Client: The target is the Phage-Barnase-EndoU-ColicinE5/D-RelE like nuclease 3 domain-containing protein from Bacilli.

Target sequence: MELVIKIIGSISEDIKRKLGIKTDINNIIMSDGFIKHLEKRNHQNMYKYLDNVSDIIKNPDYIGVNPREKSASLEYVKLYEDNVLLGIKIDIKKDYFYIAIMHEISNLKLSQRIKNKRLIKFDKK

Starting minibinder: NINLSDEEIFELLVRYAVEYFLKNGGDLSDSLMHVAFYFASDRIEEEYGEEIDGMEVVAEYFDELKDAVKEELRSQ

Predicted structure:
């Protein structure tokens, strides 16, 4: 029942400021439960991007918050051959952020979220 | 050939996540809740077809799913 986790990156202060996130929690973890799910869902075409999760965290193309949730729920998008969305959520009880979901986002849905300001272009400076 | 509505997927996610916690234990933290939903979603795909994406429902309704799982566990 105990999760095996590893730290895969952190939320930058720049991103926290841009998204209005107020927490001193920084670390983002990836659990073996998430990895096992991706392996089982290999036909879902996201397992091949597992090695890119650290890059997506460090250098996303778009960032935002999911407005439908009470707690901090972040979206990081990276444009590879497939558009990859990471859902990153806070676990206040565990004192970390974690990768909650990883899936493809269509060009149509991506465009809609940019138009609606749910996702904004990230320009690392 | 099985078509499931979002409501039917929601109910299965709750049921299978509750079964996960009853079998494995653990706290009801958000990160472990997501692990339970990975298990539940994978089980739905196995039973009803790989075209069914339970994690899309989790992404949209996580707070509602979490509340439902907690309520069902409280009633056990």

Consultant: All structures and binding effects here are computed predictions, not experimental findings.

Client: The first binder mutant combines N24V, L32K and D42E. N24 grazes target M1, L32 rests on target L3, and D42 hydrogen-bonds to target H37 beside K40 and R41. Where does it land relative to the start?

Consultant: Below it in predicted binding, so the start stays. K32 still meets target L3, but V24 has no steady partner and E42 keeps only target K40. Losing the bond to target H37 may matter, though no substitution is isolated.

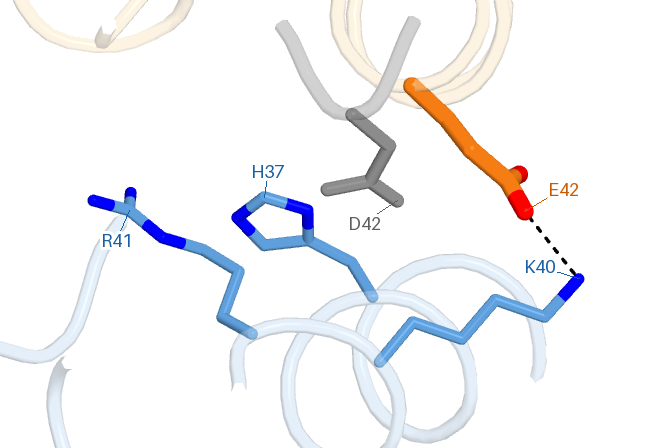
D42E with target H37, K40 and R41, showing the old side chain in gray, the new in orange and target residues in blue. Dashes in these pictures mark polar contacts in a single prediction; some don't hold up in repeat predictions, and the text doesn't count them.

Client: Binder G26 sits in a loop without steady target contact. Does G26L do anything to binding?

Consultant: Yes, it is predicted to strengthen it, and is carried forward. L26 finds no steady partner either, so contacts don't explain the gain.

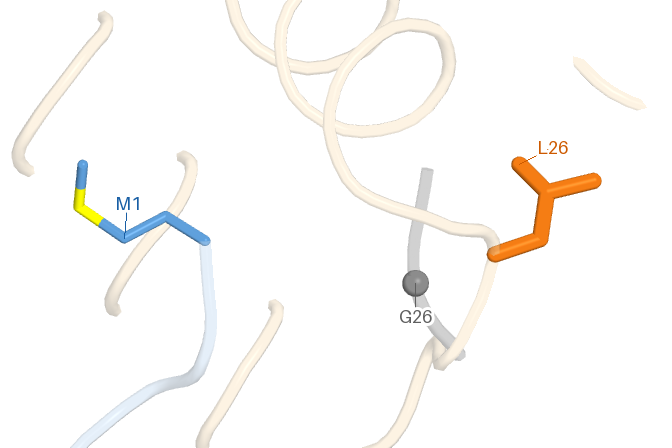
G26L with target M1.

Client: In binder helix 2, D30 makes backbone hydrogen bonds to target D91 and Y98. Is D30W an upgrade over the best design so far?

Consultant: No, it is a large predicted downgrade. The binder cannot be placed reliably, perhaps because tryptophan is too bulky for such a close approach.

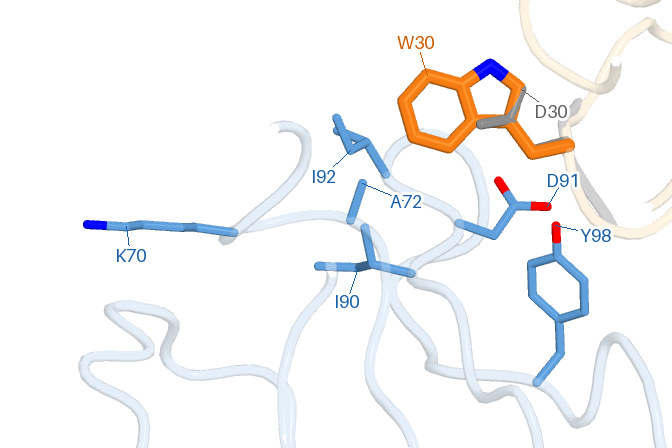
D30W with target residues including D91 and Y98.

Client: Binder R15 has no steady partner, V35 touches target L3 and G33, and D63 lies near target E69. Do R15E, V35E and D63P together make the association less stable?

Consultant: No, the modelled association becomes more stable, and all three are kept. E35 still touches target L3 and adds a hydrogen bond to target S31. P63 rests against target E69, probably relieving repulsion between acids, while E15 stays unengaged. The credit cannot be divided.

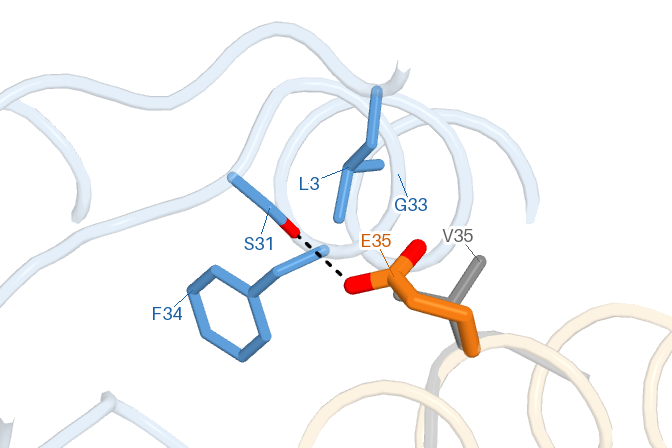
V35E with target L3, S31, G33 and F34.

Client: Binder loop residue S29 hydrogen-bonds to target D91 and touches target K93 and K94. Is S29N enhancing, neutral or detrimental for affinity?

Consultant: Strongly detrimental, by prediction. N29 keeps those partners, but binder D27 loses its salt bridge to target K94. The larger side chain may displace the loop.

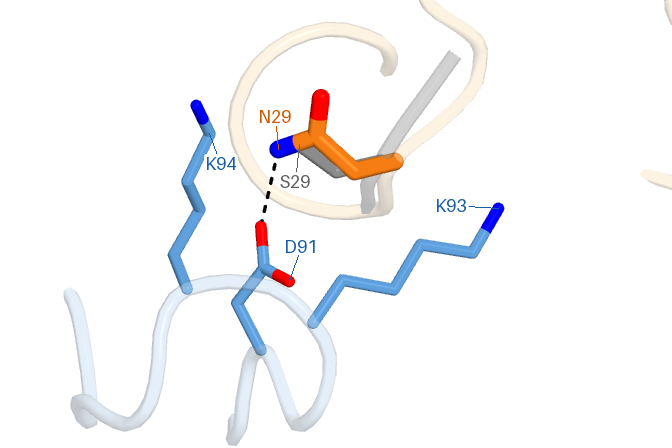
S29N with target D91, K93 and K94.

Client: E60, in binder helix 3, has a backbone hydrogen bond to target R68. Does binding get worse or better with E60K?

Consultant: Much worse, the predictions say. That bond survives, but others go, including binder H34's to target Y98. Lysine's positive charge may be unwelcome near the arginine.

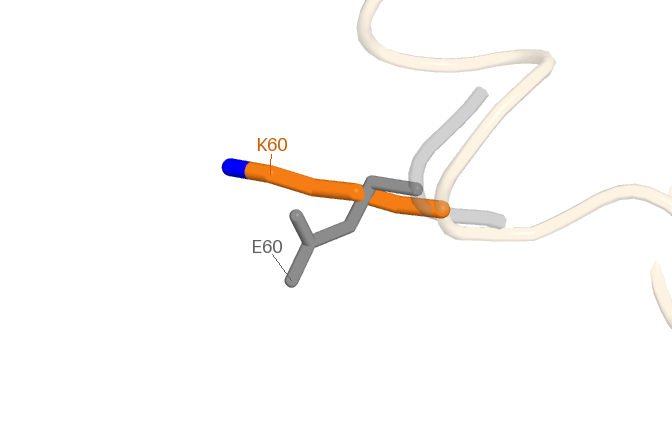
E60K, with no target residue close enough to draw.

Client: Binder F62 only brushes target E69, K89 and Y98. Where does F62A land relative to the best design so far?

Consultant: Far below it in predicted binding. A62 has no steady target contact, and binder D30 lets go of target Y98. The ring may support the binder's own shape.

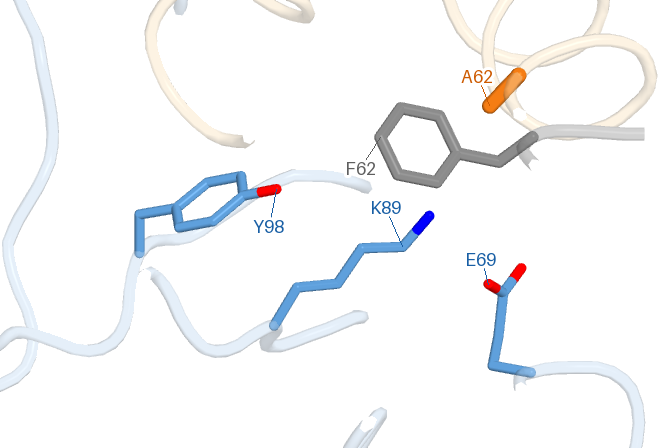
F62A with target E69, K89 and Y98.

Client: Along with S29 and F62, consider binder S31, which hydrogen-bonds to target D91 and Y96. Does combining S29W, S31N and F62N affect binding?

Consultant: Yes, it greatly weakens predicted binding, leaving no trustworthy bound arrangement. Crowding around target D91 is plausible, but so is the loss of the F62 ring.

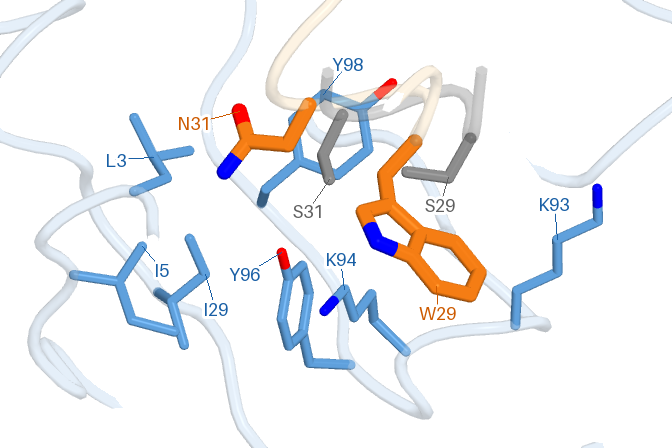
S31N and S29W with target residues including K93, K94, Y96 and Y98.

Client: Binder L28 lacks a steady partner, S29 bonds to target D91, and Y38 lies against target G33, F34 and H37, hydrogen-bonding to the target A100 backbone. Is L28E with S29D and Y38W an upgrade?

Consultant: No, a steep downgrade is predicted. W38 keeps tyrosine's partners and E28 gains none. D29 forms salt bridges with target K93 and K94 but puts a negative charge beside target D91, which may outweigh them. The other substitutions could also contribute.

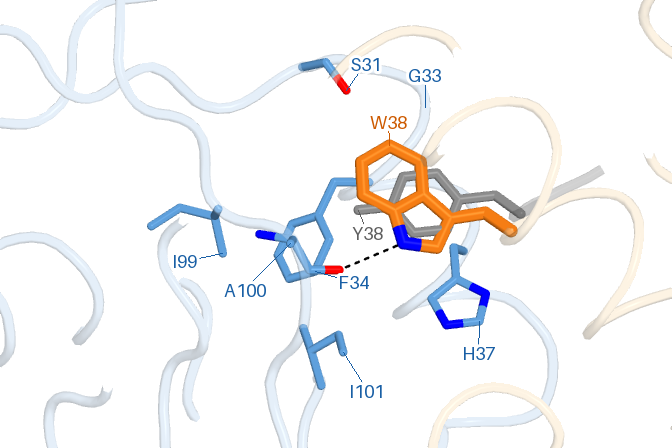
Y38W with target residues including G33, F34, H37 and A100.

Client: Does replacing that same tyrosine alone, with Y38T, make the association less stable?

Consultant: Yes, the computed association is less stable. T38 reaches only target H37, so threonine is probably too short to cover this surface.

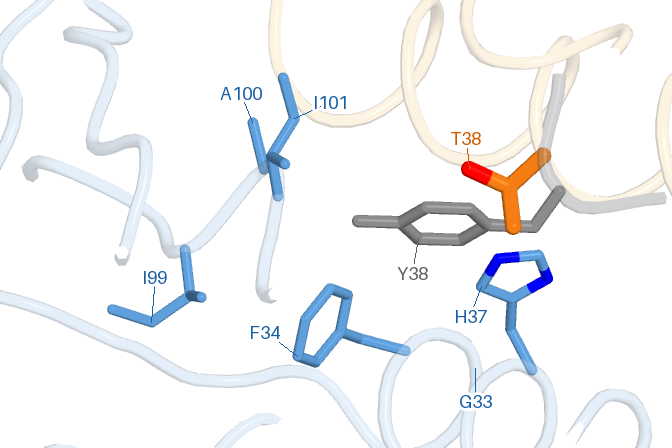
Y38T with target residues including F34 and H37.

Client: Binder E35 bonds to target S31, E45 pairs with target R41 and H43, and P63 touches target E69. How would you classify E35N, E45F and P63D together?

Consultant: Detrimental to predicted affinity. N35 loses the hydrogen bond, F45 touches target R41 without the former salt bridge, and D63 again sets an acid near target E69. Any of these could contribute.

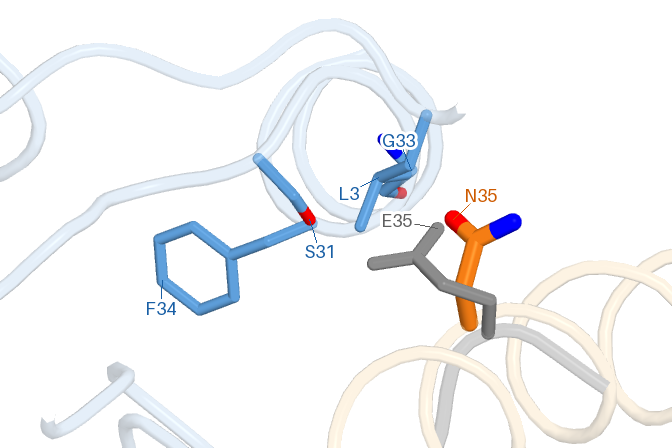
E35N with target L3, S31, G33 and F34.

Client: Returning to binder Y38, against target G33, F34 and H37, does binding get worse or better with Y38M?

Consultant: Most likely neither, by prediction, so tyrosine stays. M38 touches target F34 and H37 without bonding to target A100. A long hydrophobic side chain seems to be enough.

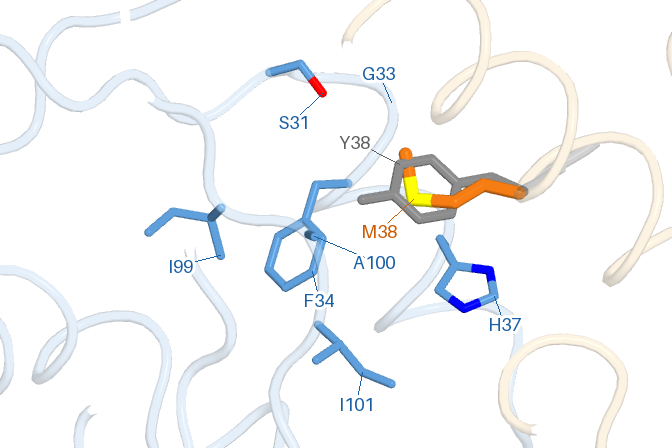
Y38M with target residues including F34, H37 and A100.

Client: A59, in binder helix 3, just reaches target I101. Where does A59E land relative to the best design so far?

Consultant: Above it in predicted binding, so it is carried forward. E59 lies against target I101 and H103 and hydrogen-bonds to that histidine. The added reach apparently outweighs the like charge of nearby target E75.

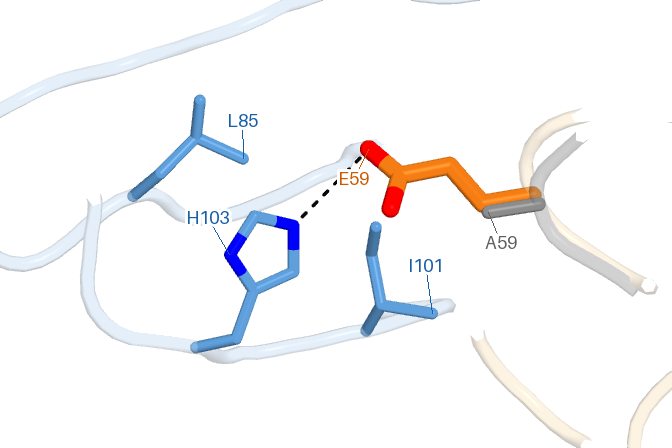
A59E with target L85, I101 and H103.

Client: Binder E35 bonds to target S31, Y38 to the backbone of target I99 and A100, and E60 now forms a salt bridge with target R68. Do E35V, Y38W and E60K together change binding?

Consultant: Yes, they are predicted to weaken it greatly. The links to target S31, I99 and R68 disappear. E60K is a likely contributor given its earlier result, but tryptophan's own effect remains unknown.

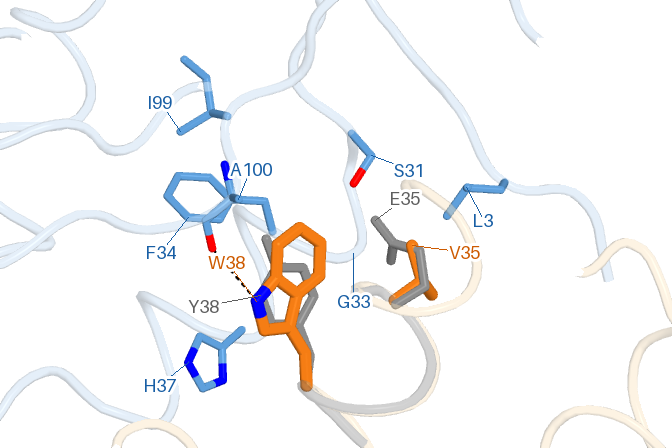
Y38W and E35V with target residues including L3, S31, I99 and A100.

Client: Binder E35 touches target L3 as well as target S31. Is E35G an upgrade?

Consultant: No, it is a large predicted downgrade. Both contacts vanish. Glycine has no side chain to supply them and may also loosen the helix.

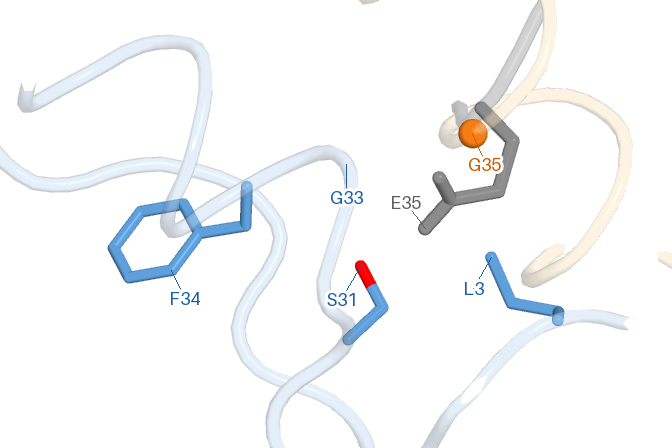
E35G with target L3, S31, G33 and F34.

Client: Binder L32 now only skims target L3 and D91. Does L32D make the association less stable?

Consultant: No, modelled stability is about the same, and leucine stays. D32 gains a salt bridge to target K94 while binder D27 loses its own, which suggests an even trade.

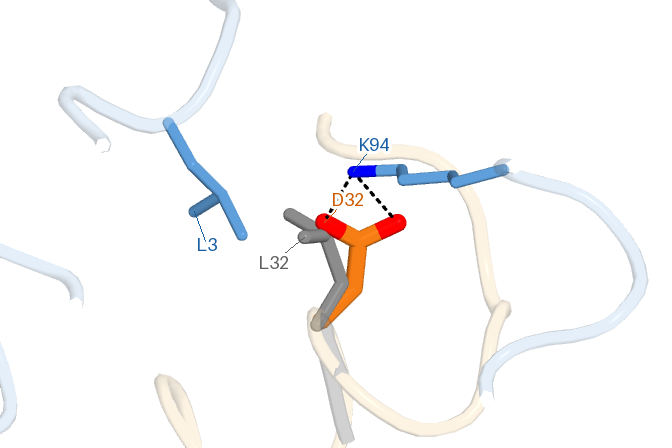
L32D with target L3 and K94.

Client: Which design is best overall?

Consultant: The one carrying R15E, G26L, V35E, A59E and D63P. It is predicted to bind far better than the start, with a confidently modelled interface.

Final sequence: NINLSDEEIFELLVEYAVEYFLKNGLDLSDSLMHEAFYFASDRIEEEYGEEIDGMEVVEEYFPELKDAVKEELRSQ

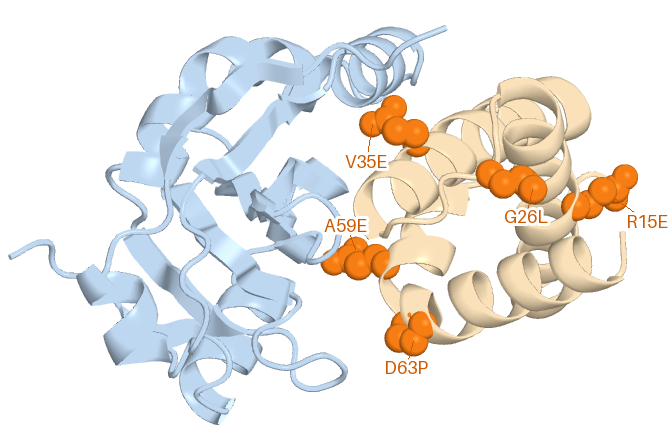
The final complex, with the target pale blue, the binder pale orange and side chains that differ from the start as orange spheres.

Client: What does this target want from a binder?

Consultant: The predictions favor small polar residues at binder positions 29 to 31, fitted against target D91, Y96 and Y98, with binder H34 alongside. Position 38 suits tyrosine or methionine, long enough to cover target F34 and H37.

They also favor binder acids with specific target partners: D27 with K94, E35 with S31, D42 with H37, E45 and D53 with R41, E46 with K40, E59 with H103, and E60 with R68. Several of these rest on modelled contacts alone. Uncharged P63 appears to suit target E69, while binder L26 and F62 are favored despite little direct contact.

The predictions argue against extra bulk at binder positions 29 and 30, glycine at 35, a short side chain at 38, lysine at 60, and removing the ring at 62.